The target is the ATP-dependent Clp protease adapter protein ClpS from Pelagibacterium.

Target sequence: MSDTSTKQRTQTKLKTARPKLHKVILINDDYTPREFVVKVLESVFRLAEPQAESIMMTAHQKGAAVIAVYTKEIAETKADEAIELSQQFGFPLMVTTEPEE

Starting nanobody, numbered sequentially along the chain: QVQLVESGGGLVQAGGSLRLSCAASGYIDEIFFIGWYRQAPGKERELVAGIFVDSGTTYYADSVKGRFTISRDNAKNTVYLQMNSLKPEDTAVYYCAAPLDDDTLPRYWGQGTQVTVSS

Here is the predicted structure of the unmutated complex.
Amino acid sequence: MSDTSTKQRTQTKLKTARPKLHKVILINDDYTPREFVVKVLESVFRLAEPQAESIMMTAHQKGAAVIAVYTKEIAETKADEAIELSQQFGFPLMVTTEPEE
Amino acid sequence: QVQLVESGGGLVQAGGSLRLSCAASGYIDEIFFIGWYRQAPGKERELVAGIFVDSGTTYYADSVKGRFTISRDNAKNTVYLQMNSLKPEDTAVYYCAAPLDDDTLPRYWGQGTQVTVSS
Repeated sequence: MSDTSTKQRTQTKLKTARPKLHKVILINDDYTPREFVVKVLESVFRLAEPQAESIMMTAHQKGAAVIAVYTKEIAETKADEAIELSQQFGFPLMVTTEPEE
Repeated sequence: QVQLVESGGGLVQAGGSLRLSCAASGYIDEIFFIGWYRQAPGKERELVAGIFVDSGTTYYADSVKGRFTISRDNAKNTVYLQMNSLKPEDTAVYYCAAPLDDDTLPRYWGQGTQVTVSS
């Protein structure tokens, strides 16, 4: 099991640059059912059903949608969780991250 | 806990039909999705068809769309896979599974049921 959580204790405070935020982006695909996409958004990203449906429909209509914004490490962890859940079901869900400028 | 039992496999000639059954028992209220998966020798297990329990929405892999039909009998807690126009490429062990909706692997991948399609 890969441990991606930060082990760093808060002993290095006030000297760190403000962390750059990262978007987690849902990428449309033609194979993952809409109902499953909504389920992932609700369970992994803890979105309410109306918001999850809106994001799913945006990705369907525009090709991609921003799910949420986090620090880099959290964004990557959330994207990995979504992908792993999809793989357990056998769906090819695509979720990526990128810096928010 | 949930138990899933597959049945209905067998030997059939190409162009023929089979109907697989997946009987569910136990604590089934948490089931979100029931899927049929298949694994041919030397290949990874792949999702073939599935049904979302609450909505009845169905899913099919491209390789079986139009030939396979998934359905559910709520009174018997049973999901069926009607397989028509079978091809030798459909030869595999078929499994049903109900993956949990939290990052949890399916609890049960029974023994499976062999489907063999001869030319």

The structures and binding effects described here, however plausible, are computed rather than measured.

The first trial changes binder Glu30, a CDR1 residue with no steady target contact, to Ser. The resulting nanobody is predicted to bind about as tightly as the starting design. Ser30 makes no steady contact either, which probably explains the indifference, and the change is set aside.

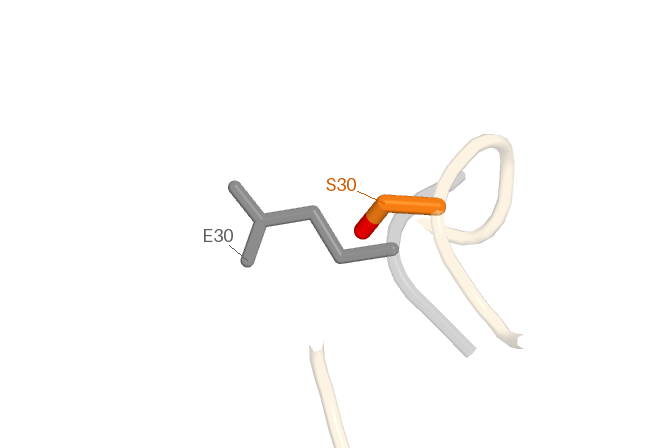
Glu30 to Ser, with the old side chain gray and the new one orange; target residues, otherwise blue, are too distant to appear. Only one of the repeated predictions is pictured each time, with dashes for its possible hydrogen bonds; only those that persist from model to model count as bonds in the text.

The second trial changes Phe52 to His and Tyr59 to Leu in CDR2. Phe52 lies against target Pro33, Glu35 and Phe36, and Tyr59 against target Pro33 and Phe91. This variant is expected to bind far worse. It has no reliable pose, but trading two large rings for smaller groups plausibly uncovers the surface around target Pro33.

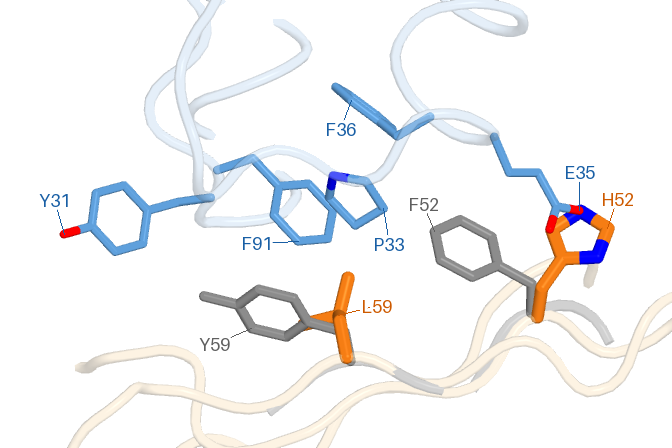
Phe52 to His and Tyr59 to Leu, overlaid on the earlier pose near target Pro33, Phe36 and Phe91.

Next come Phe33 to Tyr and Pro99 to Ile. Both original residues touch target Phe89, and the binder's Phe33 also meets target Phe91. The substitutions sharply reduce predicted affinity. No dependable complex emerges; added bulk at either position may crowd target Phe89.

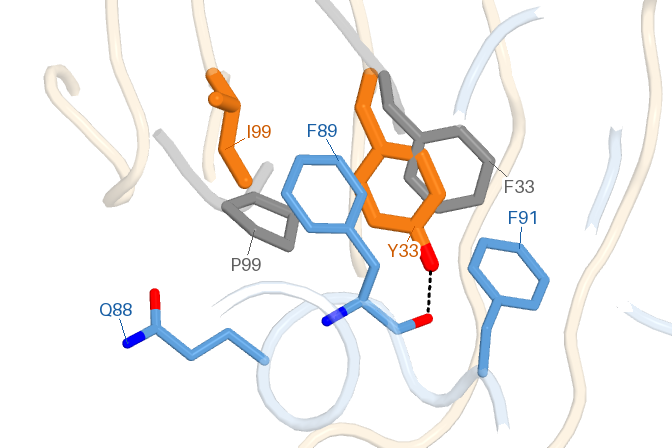
Phe33 to Tyr and Pro99 to Ile, with target Gln88, Phe89 and Phe91.

The fourth trial pairs Tyr59 to Ile, replacing the ring against target Pro33 and Phe91, with Leu105 to His, replacing a CDR3 contact with target Gln88. In predicted binding, the starting design holds a large advantage. The variant's placement is uncertain, though branched Ile may be a poor substitute for a flat ring.

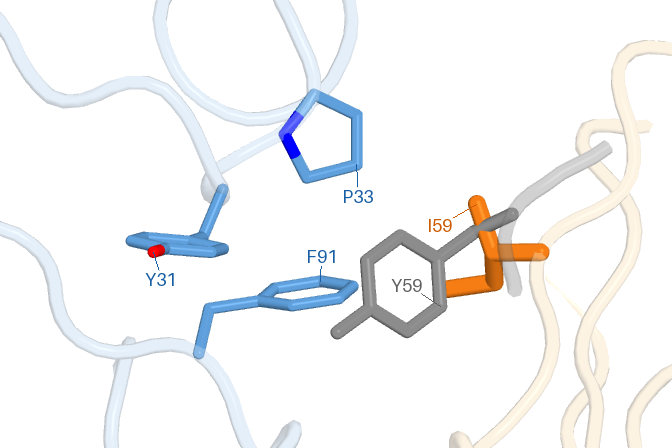
Tyr59 to Ile, with target Tyr31, Pro33 and Phe91.

The change now under evaluation is Thr104 to Ile, at a CDR3 residue that only grazes target Gln88. The result is a much looser predicted binder, with no trustworthy pose. So slight an original contact does not explain the loss.

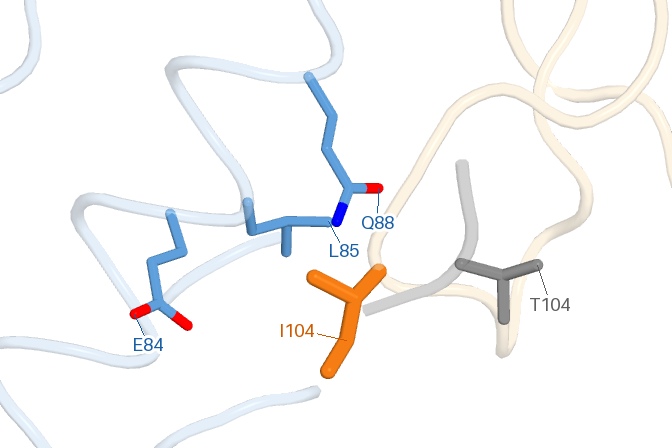
Thr104 to Ile, overlaid on the earlier pose beside target Glu84, Leu85 and Gln88.

The sixth trial combines Phe32 to Trp with Asp54 to Ser. Phe32 rests on target Lys39 and Phe89, while Asp54 has no steady partner. This variant is modelled as binding worse. Its contacts cannot be assigned confidently; the larger indole may fit poorly, but either change could be responsible.

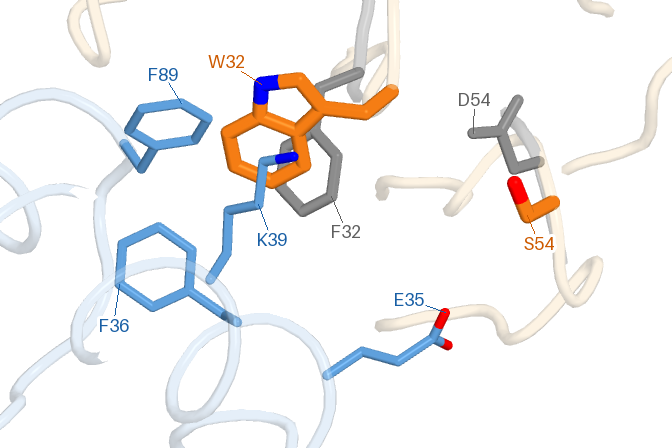
Phe32 to Trp and Asp54 to Ser, with target Glu35, Phe36, Lys39 and Phe89.

Phe52 to Trp, made alone, enlarges the ring facing target Pro33, Glu35 and Phe36. The substitution greatly reduces computed affinity and leaves no convincing pose. Aromatic character is apparently insufficient here, and the size and shape of Phe seem to matter.

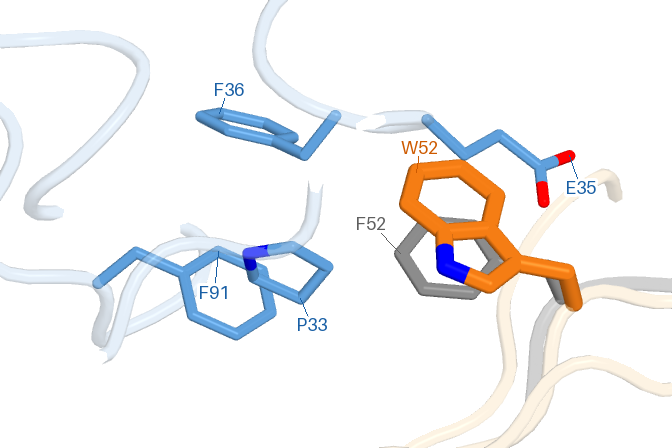
Phe52 to Trp, overlaid on the earlier pose with target Pro33, Glu35, Phe36 and Phe91.

The eighth trial changes Leu105 to Ser and Arg107 to Leu. Leu105 leans on target Gln88, whereas Arg107 has no lasting contact. Against the starting design, the predicted advantage goes to the variant by a wide margin, making it the best design so far.

Ser105 only brushes target Gln88, but Leu107 packs against target Gln88 and Phe89 and forms a backbone hydrogen bond to the former. The salt bridge to target Lys39 passes from binder Asp101 to Asp103. Extra nonpolar cover for target Phe89 is a likely benefit, although the two changes are not tested separately.

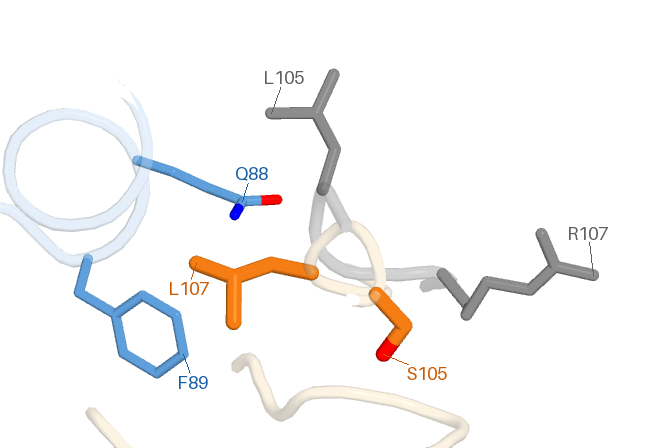
Arg107 to Leu and Leu105 to Ser near target Gln88 and Phe89, with the old binder overlaid on the new pose.

The ninth trial makes three changes: Phe33 to Leu, Ser55 to Thr and Leu107 to Gly. The old residues respectively touch target Phe89 and Phe91, hydrogen-bond to target Glu35, and cover target Gln88 and Phe89. The resulting nanobody is predicted to bind far more loosely than the best design so far. Leu33 and Thr55 keep their partners, but Gly107 loses contact, the pose shifts, and the salt bridge to target Lys39 disappears. Glycine probably costs both packing and loop rigidity.

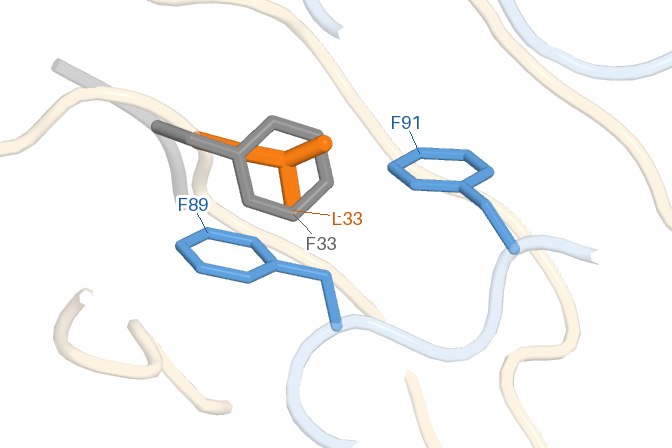
Phe33 to Leu, with target Phe89 and Phe91.

Phe52 to Tyr, Tyr59 to Asp and Ser105 to Thr together alter both rings around target Pro33 and a glancing contact with target Gln88. This variant is expected to bind much worse. No reliable pose is found; burying a hydroxyl and a charge against a largely nonpolar patch may be costly.

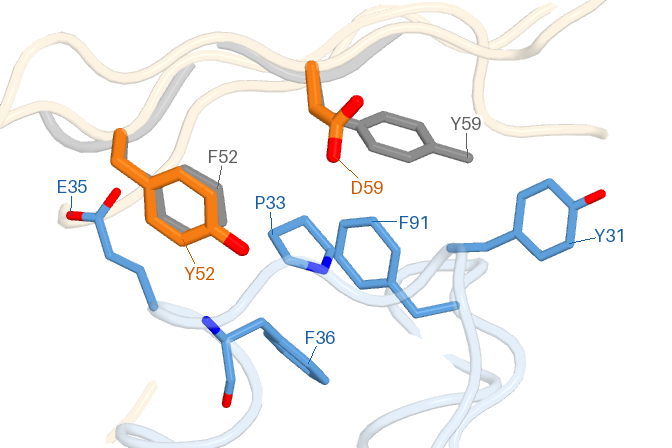
Tyr59 to Asp and Phe52 to Tyr, overlaid on the earlier pose near target Tyr31, Pro33, Phe36 and Phe91.

The eleventh trial changes Phe32 to Arg, Asp103 to Trp and Leu107 to Gln. Phe32 currently touches target Phe36, Lys39 and Phe89, Asp103 pairs with that lysine, and Leu107 covers target Gln88 and Phe89. The substitutions severely reduce predicted affinity. The new geometry is uncertain, but removing an acid while adding a positive charge near a lysine is probably unfavorable, as is losing two hydrophobic contacts.

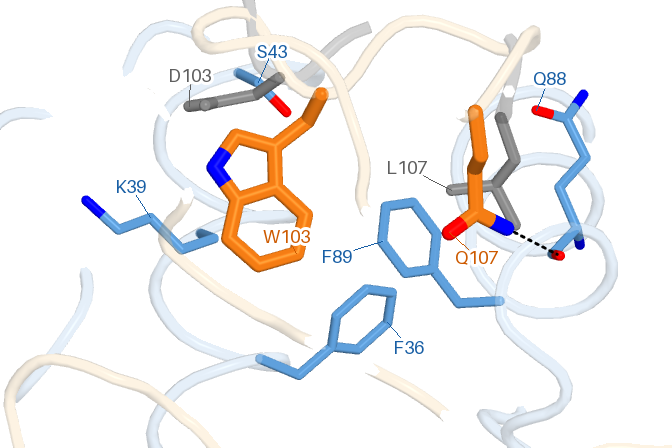
Asp103 to Trp and Leu107 to Gln, with target Phe36, Lys39, Ser43, Gln88 and Phe89.

Next are Phe32 to Tyr, Pro106 to Ile and Leu107 to Gly. Phe32 and Leu107 have the contacts just described, and Pro106 skims target Gln88. The computed comparison strongly favors the best design so far. Tyr32 retains target Lys39 and Phe89 but not Phe36, Ile106 remains marginal, and Gly107 again loses contact. Both Gly107 variants fare badly, suggesting that the leucine matters.

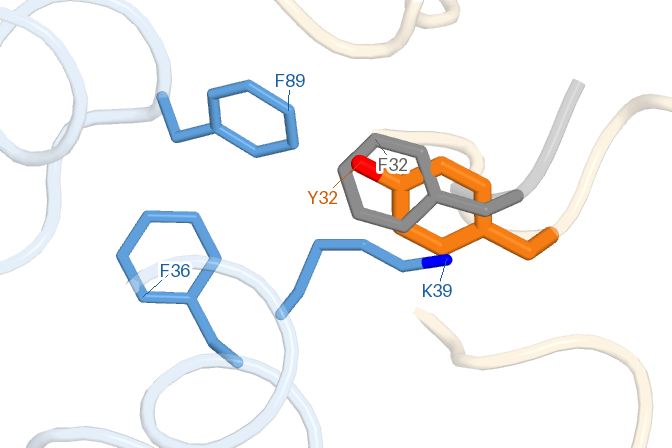
Phe32 to Tyr, with target Phe36, Lys39 and Phe89.

The thirteenth trial evaluates Pro99 to Ala, where CDR3 meets target Phe89. The result is a tighter predicted binder, and the change is carried forward. Ala99 still touches that ring. Binder Asp101 takes over from Asp103 in the salt bridge to target Lys39 and adds a backbone hydrogen bond, while binder Phe32 leaves target Phe36. Releasing proline's backbone constraint may let the loop settle more favorably.

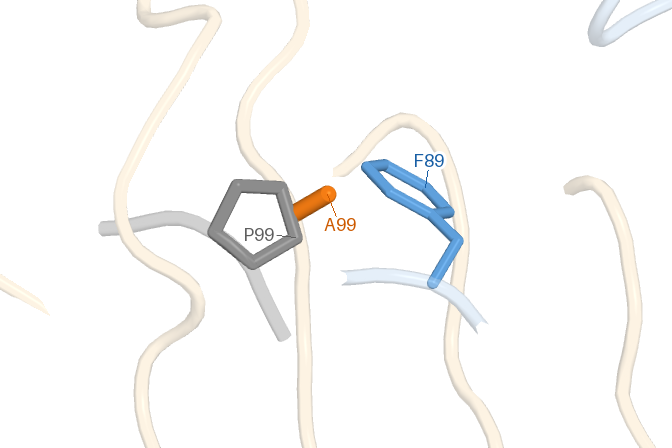
Pro99 to Ala, with target Phe89.

Thr104 to Trp enlarges a residue that now lightly touches target Ser43 and Leu85. This variant is predicted to bind far worse. Trp104 reaches target Phe36, Lys39, Leu85 and Phe89, yet binder Asp101 loses its backbone hydrogen bond to the lysine. Accommodating the indole may strain the loop, so more contact need not mean a better design.

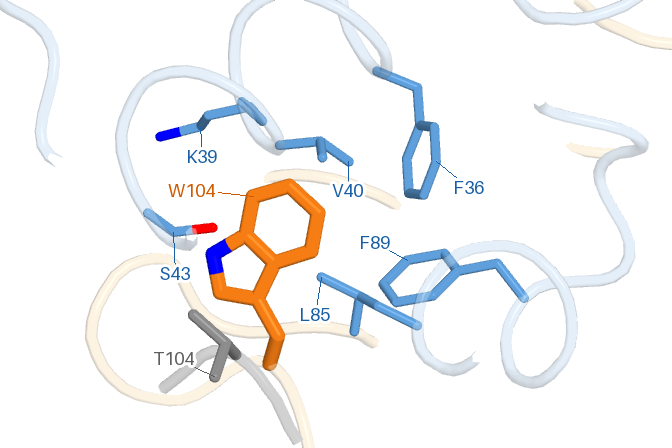
Thr104 to Trp, with target Phe36, Lys39, Val40, Ser43, Leu85 and Phe89.

The fifteenth trial combines Phe52 to Leu, Ala99 to Arg and Ser105 to Thr. Phe52 contacts target Pro33, Glu35, Phe36 and Phe91, Ala99 meets target Phe89, and Ser105 grazes target Gln88. These substitutions greatly lower modelled affinity, leaving no credible pose. The lost ring and a long, charged residue beside target Phe89 are both plausible causes.

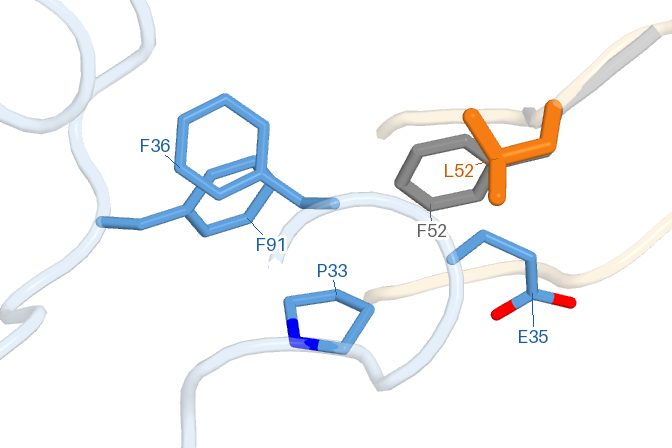
Phe52 to Leu, overlaid on the earlier pose with target Pro33, Glu35, Phe36 and Phe91.

Asp102 to Glu and Asp103 to Ser alter CDR3 residues that currently lack steady target contacts. The predicted advantage lies with the best design so far. Neither new residue engages the target, and binder Phe32 gains contact with target Phe89, so the contacts leave the decline unexplained.

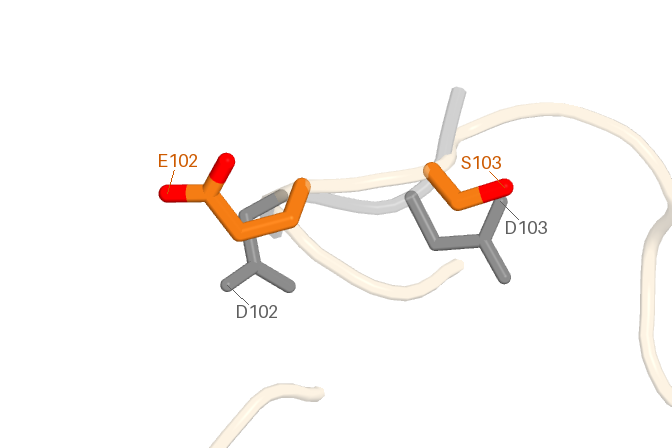
Asp102 to Glu and Asp103 to Ser, with no target residue near enough to draw.

Under evaluation next is Ser55 to Asn, at a hydrogen bond to target Glu35. The resulting nanobody is predicted to bind more loosely. Asn55 keeps the bond and adds packing against the same glutamate, so these contacts offer no clear reason.

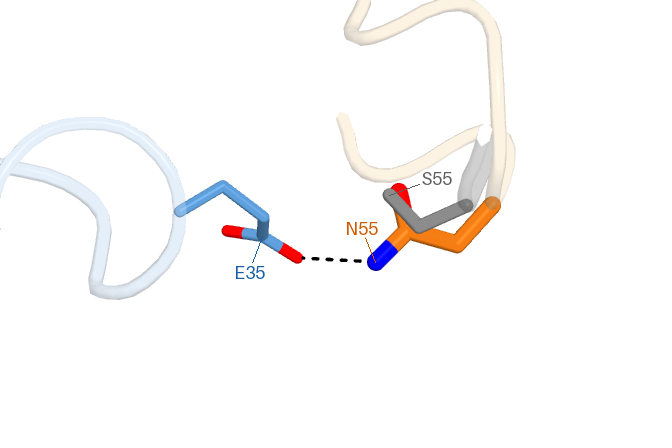
Ser55 to Asn, with target Glu35.

The eighteenth trial changes Thr104, at the fringe of target Ser43 and Leu85, to Asn. This variant is expected to bind worse. Asn104 has no steady contact, and binder Asp101 loses its backbone hydrogen bond to target Lys39. Since Ile, Trp and Asn all do worse here, threonine may help shape the loop.

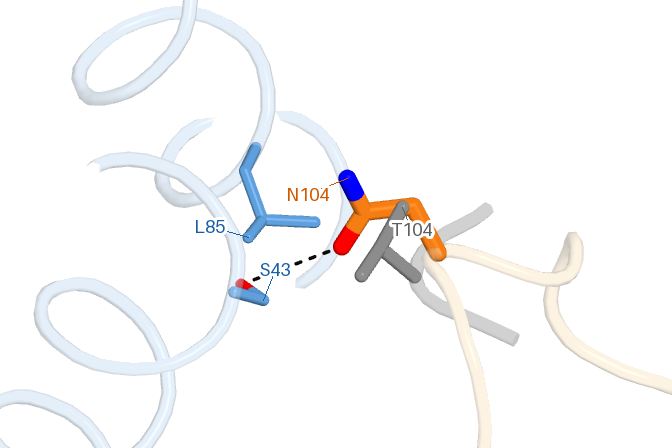
Thr104 to Asn, with target Ser43 and Leu85.

The nineteenth trial changes Glu30 to Ser, Tyr59 to His and Ser105 to Leu. Glu30 has no steady partner, Tyr59 rests on target Pro33 and Phe91, and Ser105 brushes target Gln88. The substitutions enhance predicted affinity, and all are kept.

His59 preserves the ring contacts and adds packing and a hydrogen bond with target Tyr31. The restored Leu105 now lies against target Lys39, Ser43, Leu85 and Phe89, whereas it originally touched Gln88, which suggests that the intervening changes have repositioned the loop. Binder Asp103 gains a backbone hydrogen bond to target Ser43, while Asp101 loses its own to target Lys39. Ser30 still has no steady contact and was neutral alone, so the gain probably comes from His59, Leu105 or both.

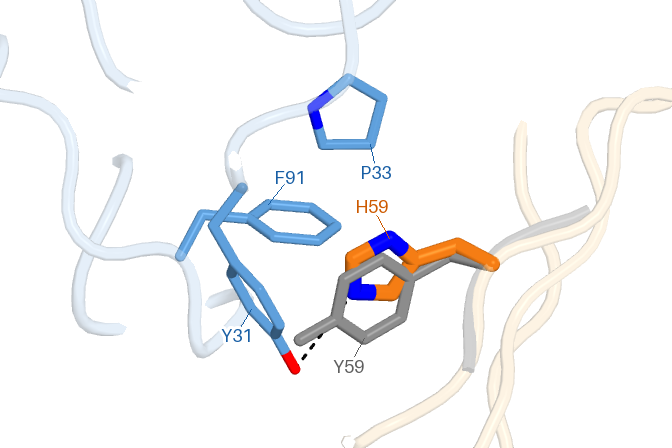
Tyr59 to His, with target Tyr31, Pro33 and Phe91.

This design is the best overall and is predicted to bind far better than the start. It carries Glu30 to Ser, Tyr59 to His, Pro99 to Ala and Arg107 to Leu.

Final sequence: QVQLVESGGGLVQAGGSLRLSCAASGYIDSIFFIGWYRQAPGKERELVAGIFVDSGTTHYADSVKGRFTISRDNAKNTVYLQMNSLKPEDTAVYYCAAALDDDTLPLYWGQGTQVTVSS

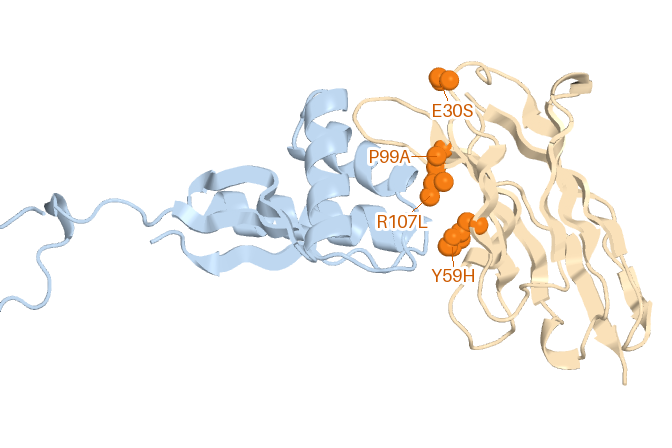
The final complex, with the target pale blue, the binder pale orange and side chains that differ from the start as orange spheres.

The predictions favor a binder that surrounds target Phe89 and Phe91 with fitted hydrophobic groups: Phe32, Phe33, framework Leu47, a small Ala99, and leucines at 105 and 107. Framework Tyr37, never varied, adds packing and a hydrogen bond to the backbone of target Phe89. Around target Pro33, they favor Phe at binder position 52 and a flat ring at 59, where His can also bond to target Tyr31. Polar contacts complete the interface, with the small hydroxyl residues Ser55 and Thr57 facing target Glu35 and a CDR3 aspartate pairing with target Lys39.

The predictions disfavor Trp at binder position 52, Asn at 55 and every tested replacement of Thr104. On the less direct evidence of combined changes, they also discourage replacing Phe32 or Phe33, putting aliphatic or acidic residues at 59, adding bulk at 99, and giving up the leucine at 107.